The starting design was a 64-residue minibinder that sat against a PARP-type domain-containing protein from Corallococcus, pairing one of its strands with the target's N-terminal strand. All structures and outcomes here were computed, and none was checked by experiment.

Target sequence: MAIIIKGITRCRICGSGDLSLPYIGTSGMAFPKGDELHPYCDALLHLDCLARWPHRERFSRGYFDRRRDDPDRSNGVLLAERRTWLLRCGPASPDAEPYFAEVLLIDWPMRLYSRWAQWDDYVAQGYGQRLSGEALMAAGQVMSEVRQVAPTLEVLGALRQQALTQPSPGGSER

Starting binder: EELDIFGLSKKEIKKLAKRILELFKENGEPEGEIYEVILSIGREEQEIYVYYKDNEVFLFPKEN

Co-folded model of the target and the binder:
Amino acid sequence: MAIIIKGITRCRICGSGDLSLPYIGTSGMAFPKGDELHPYCDALLHLDCLARWPHRERFSRGYFDRRRDDPDRSNGVLLAERRTWLLRCGPASPDAEPYFAEVLLIDWPMRLYSRWAQWDDYVAQGYGQRLSGEALMAAGQVMSEVRQVAPTLEVLGALRQQALTQPSPGGSER
Amino acid sequence: EELDIFGLSKKEIKKLAKRILELFKENGEPEGEIYEVILSIGREEQEIYVYYKDNEVFLFPKEN
């Protein structure tokens, strides 16, 4: 979850605080202190700046890998994995009501996040809100594949049930 | 007093408040002020008020 202070937070790439331009917020520790990419891990980034940013692919890969390999299952469970995208949902507890689903892209450091109940509209076209340019095209290509795997909330729910009933590696199942 | 942010627990909201406090301290923002803050996951956004005073932050729902 990203934190944006109105009138103060600025795009880490261009220095502009213009929130009328399409943007994303990043969060998490994909890159440690001392890495040149660390300052971008909890930041505001304009989509147009990302499209031109030489580090976008390296940064996005780190963000993607962090979510794929996430050891904290309380934050979510992996429903499907492909070379270029992940589908996750949360909370991971089988006793909790599902709250969200999200799609991550390998080449764009953005979470295509949906509230659970909104999935049918989101996977069809809702994902494109506030996206533009190359980011929107990349999201559209990925979401066309995601729709083949999870076209409806009913299918998404079945994927969640299957994922939650699988044994965890390392013996937390007793 | 009770704030619902993306379904976060009270413990997770305390962690969020600490992150917000660290940002205000790093930016050197004036104390005793109310700030509008956007909390964002992907393109889901939730706006809150934040009161920053005495090296602490207090989070309030914006629609109240």

Along the binder's first strand, E36, I38 and S40 made backbone hydrogen bonds with the target's K6, I4 and A2. That strand and the first helix covered the target's hydrophobic M1, I3 and I5, while binder R19 formed a salt bridge with target D42. Farther along, binder I41 rested against the target's M1, R111 and Y113, and the following loop reached toward target R130. Every swap below was made in the binder, on the running best at the time.

For the design carrying S40A+I41K, predicted association with the target was strongly disfavored relative to the start. A40 preserved the strand pairing, but K41 kept only target R111 of the isoleucine's three packing partners. Giving up hydrophobic contact to bring two positive charges together probably hurt, though this design did not separate the swaps.

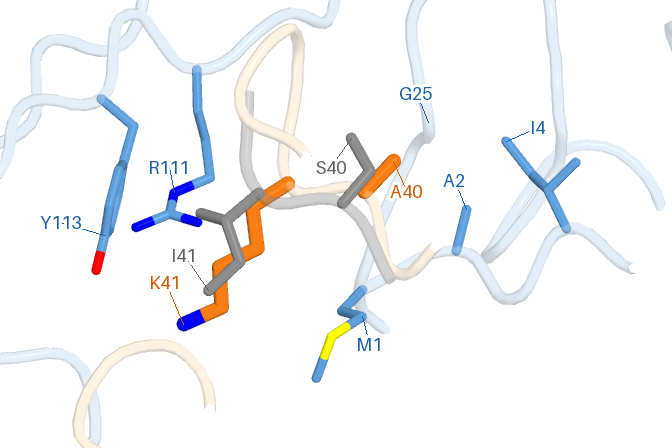
S40A+I41K near target M1, A2, R111 and Y113, with old side chains in gray, new ones in orange and target residues in blue. Only one of the repeated predictions is pictured each time, with dashes for its possible hydrogen bonds; the text goes by what most predictions agree on, which may be fewer bonds.

Next to the running best, the L39V+G42W variant was predicted to bind far worse. In the first strand, the shorter V39 still reached target M1 but no longer I3. In the loop, W42 gained a backbone hydrogen bond to target Y113, which glycine had only grazed. Binder I5, F6 and L8 all lost contact with target M1, suggesting a looser hold on the N-terminus.

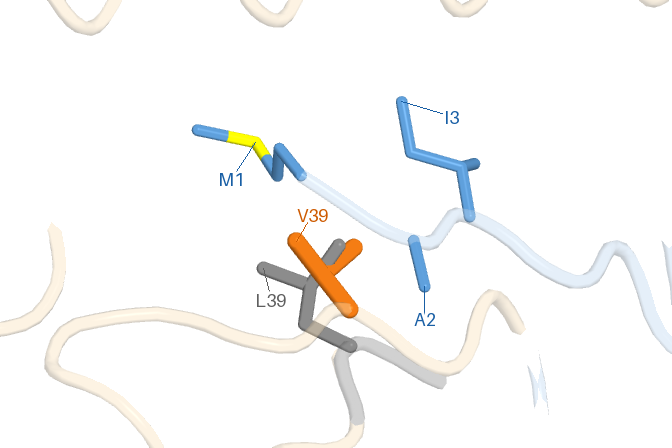
L39V beside target M1, A2 and I3.

With F6W+R19E, modelled binding deteriorated sharply versus the running best. Loop residue F6 had leaned on target M1, whereas W6 found no lasting partner. In the helix, E19 lost the hydrogen bond to target M1 and the salt bridge to target D42, and hardly reached target I3. An acid would be expected to suit the neighborhood of an aspartate poorly, although either swap could have contributed.

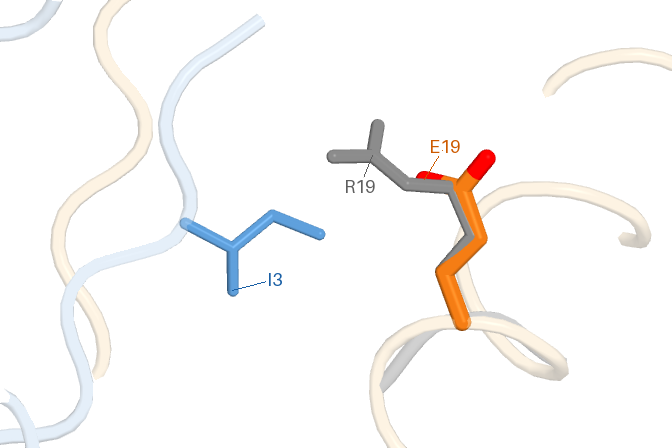
R19E near target I3, with the old binder overlaid on the new pose.

For I20F+E36Y, computed association was heavily disfavored relative to the running best. Helix residue I20 had touched target I3, and strand residue E36 had held target K6 through both backbone and charge. The variant could not be placed reliably on the target, leaving no new contacts to explain the result.

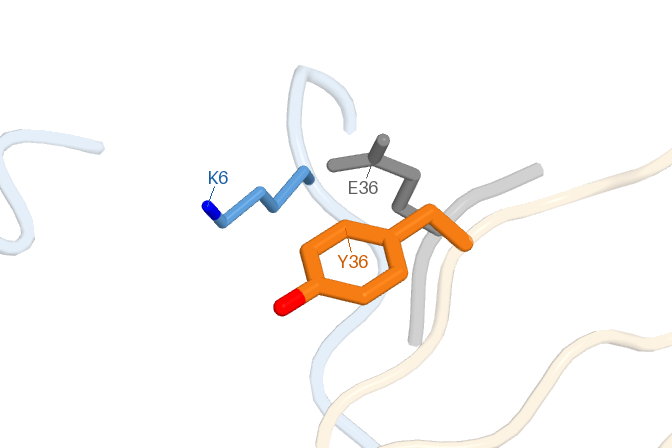
E36Y beside target K6.

Compared with the running best, L39M+R43K was predicted to bind about equally well. M39 retained target I3 but let go of M1. Loop residue 43 left the target's G126, Q129 and R130 for a patch including S74, N75, R111 and Y113, and binder E44 gained a salt bridge to target R115. Gains and losses may have cancelled, and the swaps were not kept.

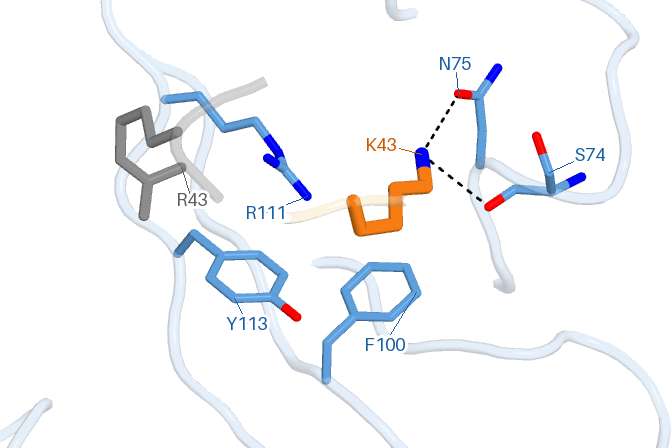
R43K among target S74, N75, F100, R111 and Y113, with the old binder overlaid on the new pose.

With E36I+R43D, predicted binding improved over the running best. I36 gave up the salt bridge to target K6 but preserved the backbone pairing and packing, and binder I38 gained contact with target I4. D43 hydrogen-bonded to the backbone of target G128, replacing the arginine's bonds to that loop. An acid may fit better near target R130, but neither swap was tested alone. Both were carried forward.

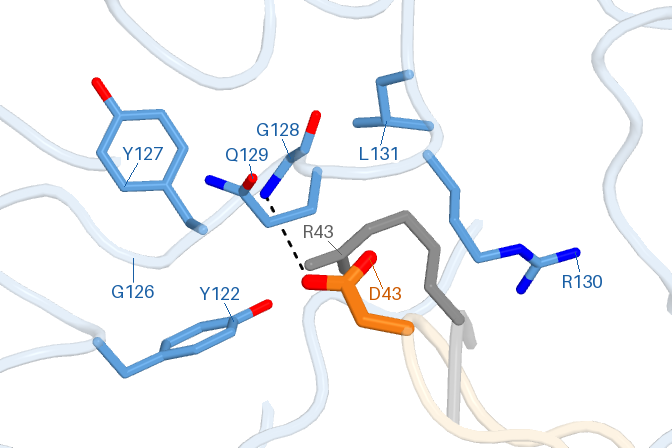
R43D beside target Y122 and the loop from G126 to L131.

For the binder carrying R19Y, modelled association was disfavored relative to this new running best. Tyrosine still lay against target I3, but the hydrogen bond to the target's M1 backbone and the salt bridge to its D42 were gone. Packing alone apparently could not replace the arginine's polar contacts.

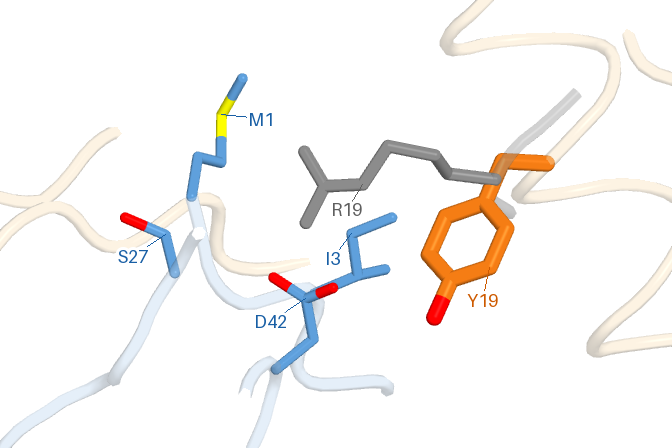
R19Y near target M1, I3 and D42.

Next to the running best, the E44T variant was expected to bind about as well. At the start of the second strand, threonine kept the contact with target Y113 and added a hydrogen bond to its backbone. Other contacts came and went, with binder I36 losing its backbone bond to target K6. It looked like an even trade, and E44 stayed.

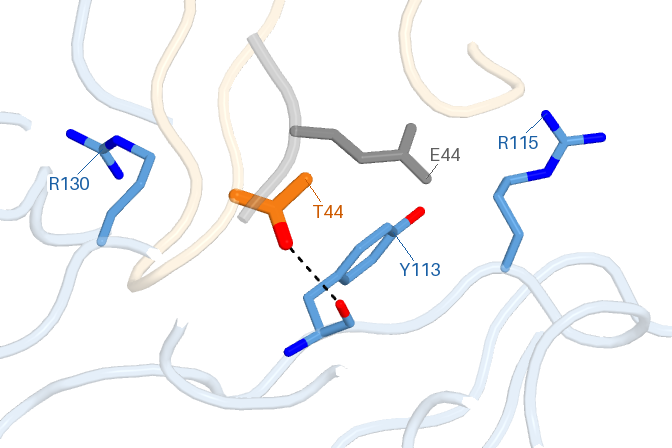
E44T near target Y113, R115 and R130.

With R19F, computed binding deteriorated versus the running best. Like tyrosine, phenylalanine preserved the packing against target I3 while forfeiting the bonds to target M1 and D42. New contacts at binder S40 and D43 did not make up the difference, reinforcing the idea that this helix position benefited from arginine's charged, hydrogen-bonding tip.

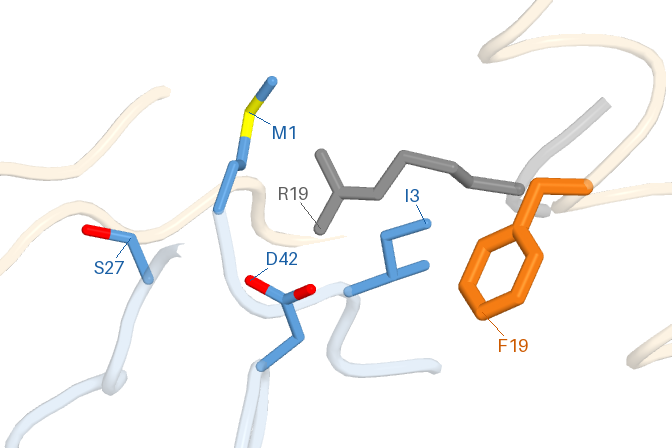
R19F near target M1, I3 and D42.

For I41W, predicted association was less favorable than for the running best. Isoleucine at the end of the first strand had touched the target's M1, R111 and Y113 together, and tryptophan reached only R111. Hydrophobicity was seemingly not enough if the side chain had a different shape.

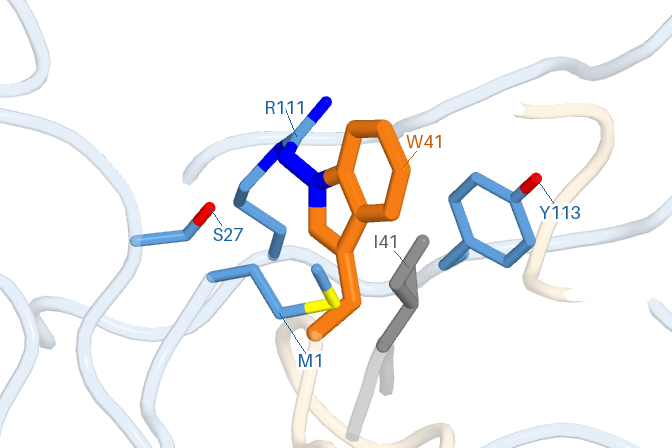
I41W among target M1, R111 and Y113.

Against the running best, the F24Y+N27R variant was modelled to bind worse. Both positions lay in the first helix. Y24 met target I5 as phenylalanine had, and R27 settled against target I8, which asparagine had only brushed. The contacts did not explain the decline.

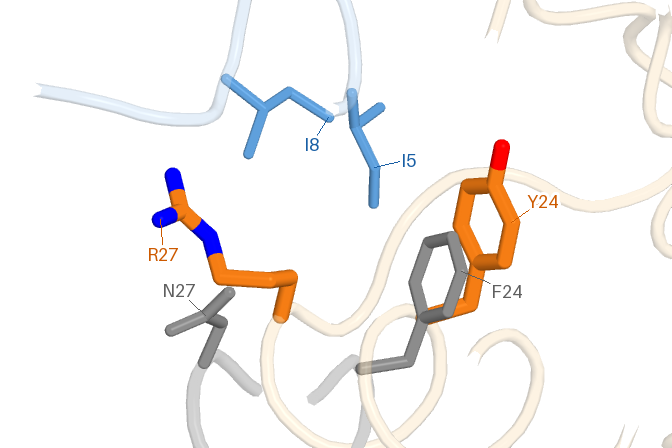
F24Y+N27R beside target I5 and I8.

With G7I+Y35Q, predicted binding fell far below the running best. Loop residue G7 had made only glancing contact with target Y99, while strand residue Y35 had covered target I5 and I8. No trustworthy bound arrangement emerged. Losing either the aromatic cover or glycine's flexibility could have mattered, but that remained a guess.

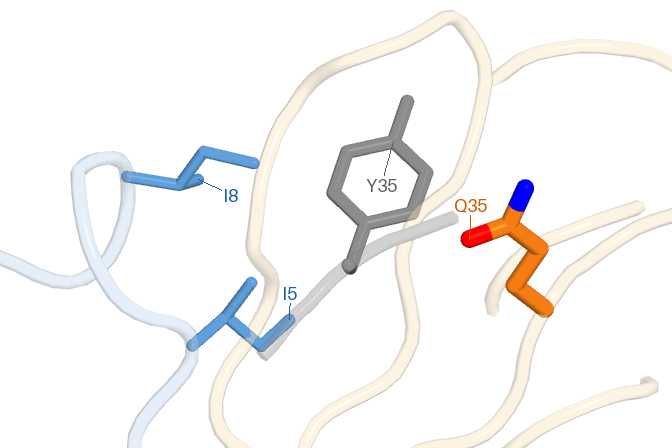
Y35Q near target I5 and I8, with the variant overlaid on the earlier design's pose.

For the binder carrying L8Q+I36D, computed association was favored over the running best. Q8 largely withdrew from target M1, while D36 kept the backbone bond and packing with target K6. Elsewhere, binder L23 reached target I5, and binder S40 and G42 both hydrogen-bonded to the backbone of target G25. These additions may have helped, as might an acid near a lysine, although D36 formed no salt bridge. The pair went forward together.

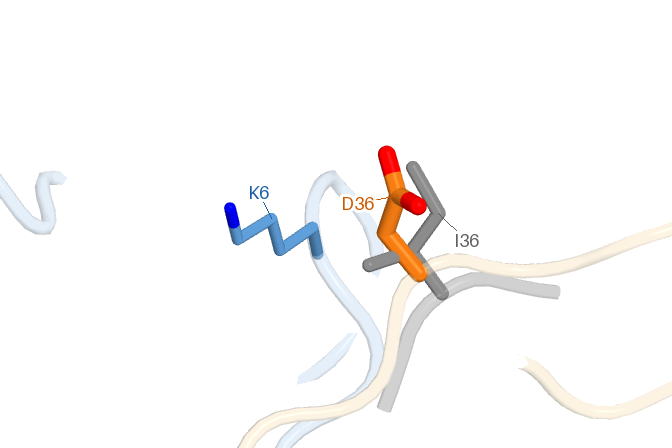
I36D beside target K6.

Next to the updated running best, the I41K variant was predicted to bind worse. Lysine touched target Y113 but lost target M1 and R111. With no accompanying swap this time, the cost belonged to position 41, where a flexible, charged chain seemed a poor substitute for compact, branched isoleucine.

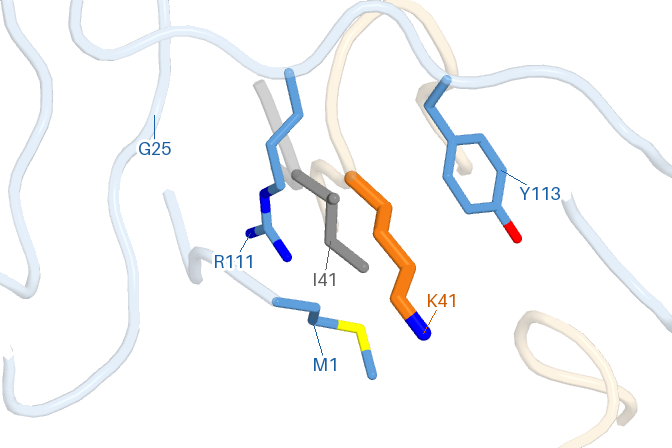
I41K among target M1, G25, R111 and Y113.

With G42E, modelled binding deteriorated greatly versus the running best. Glutamate retained the loop's backbone bond to target G25 and added a hydrogen bond to target Y63 and salt bridges to target R67 and R111. However, neighboring binder I41 lost target R111 and Y113, and binder F6 also came off Y113. The attractive new contacts may have displaced more valuable packing.

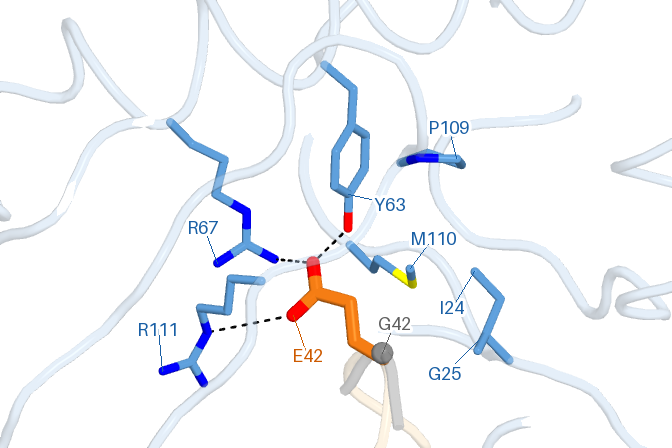
G42E among target G25, Y63, R67, M110 and R111.

For G42Q, predicted association was disfavored relative to the running best. Glutamine also kept the bond to target G25, and it added hydrogen bonds to the target's backbone at P109 and R111. Meanwhile binder F6 lost target Y113, and binder D43 lost target R111 and L112. Since a neutral side chain also cost contacts elsewhere, bulk was probably part of the trouble.

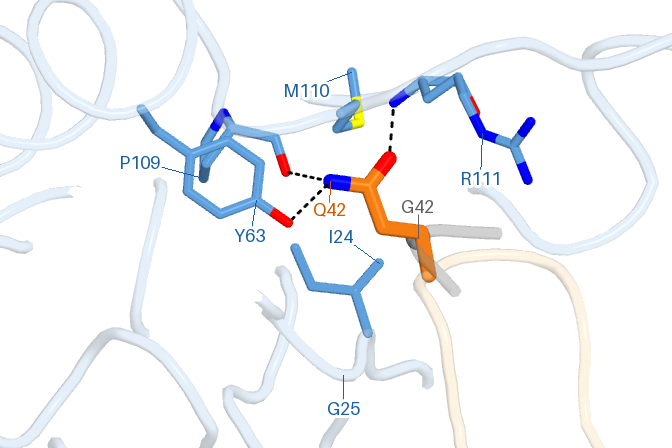
G42Q among target G25, P109, M110 and R111.

Compared with the running best, S40A on its own was predicted to bind better. Alanine maintained the strand pairing with target A2 while dropping serine's hydrogen bond to target G25. Binder Q8 gained contact with target Y99, binder Y35 regained target I8, and binder D43 shifted from the target's R111–Y113 stretch toward G128. A small nonpolar group may have let the interface settle more comfortably. The swap was kept, and its result pointed to I41K as the likely liability in the earlier pair.

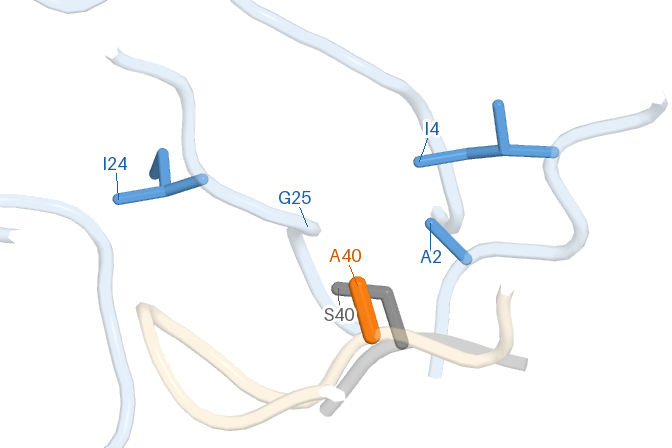
S40A near target A2, I4, I24 and G25.

With E12Q+I41L, computed binding dropped steeply versus the running best. In the helix, Q12 lost glutamate's hydrogen bond to target Y99. L41 held on to target M1 and R111 but not Y113, and binder Y35 came away from target I5 and I8. Two conservative swaps thus appeared to disturb a broad area, with their separate shares unknown.

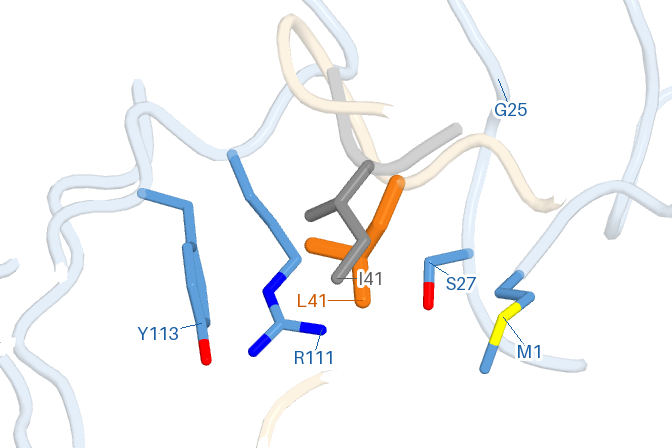
I41L among target M1, R111 and Y113.

The best design overall carried L8Q+E36D+S40A+R43D relative to the start, with position 36 having passed through isoleucine. It was predicted to bind far better than the starting design, and its interface was modelled with confidence.

Final binder: EELDIFGQSKKEIKKLAKRILELFKENGEPEGEIYDVILAIGDEEQEIYVYYKDNEVFLFPKEN

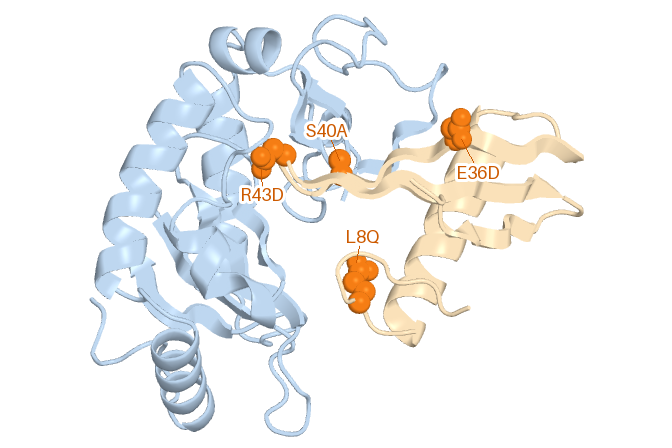
The final complex, with the target in pale blue, the binder in pale orange and side chains that differ from the start as orange spheres.

Taken together, the predictions favored a binder that paired its backbone at positions 36, 38 and 40 with the target's K6, I4 and A2, then covered the target's M1, I3, I5 and I8 with hydrophobic side chains. Binder F6, L16, I20, L23, F24, Y35, V37 and L39 supplied that cover. The clearest preferences were for arginine at 19, reaching target D42 and the M1 backbone, alanine over serine at 40, isoleucine at 41, spanning target M1, R111 and Y113, and glycine at 42, against target G25. Aspartates at 36 and 43, near target K6 and R130, and glutamine at 8 were favored too, though only as members of paired swaps.

The predictions argued against aromatics at binder position 19, charge or extra bulk at 41, and long polar side chains at 42. Extra hydrogen bonds and salt bridges offered no predicted benefit when they came at the expense of the packing around target Y113.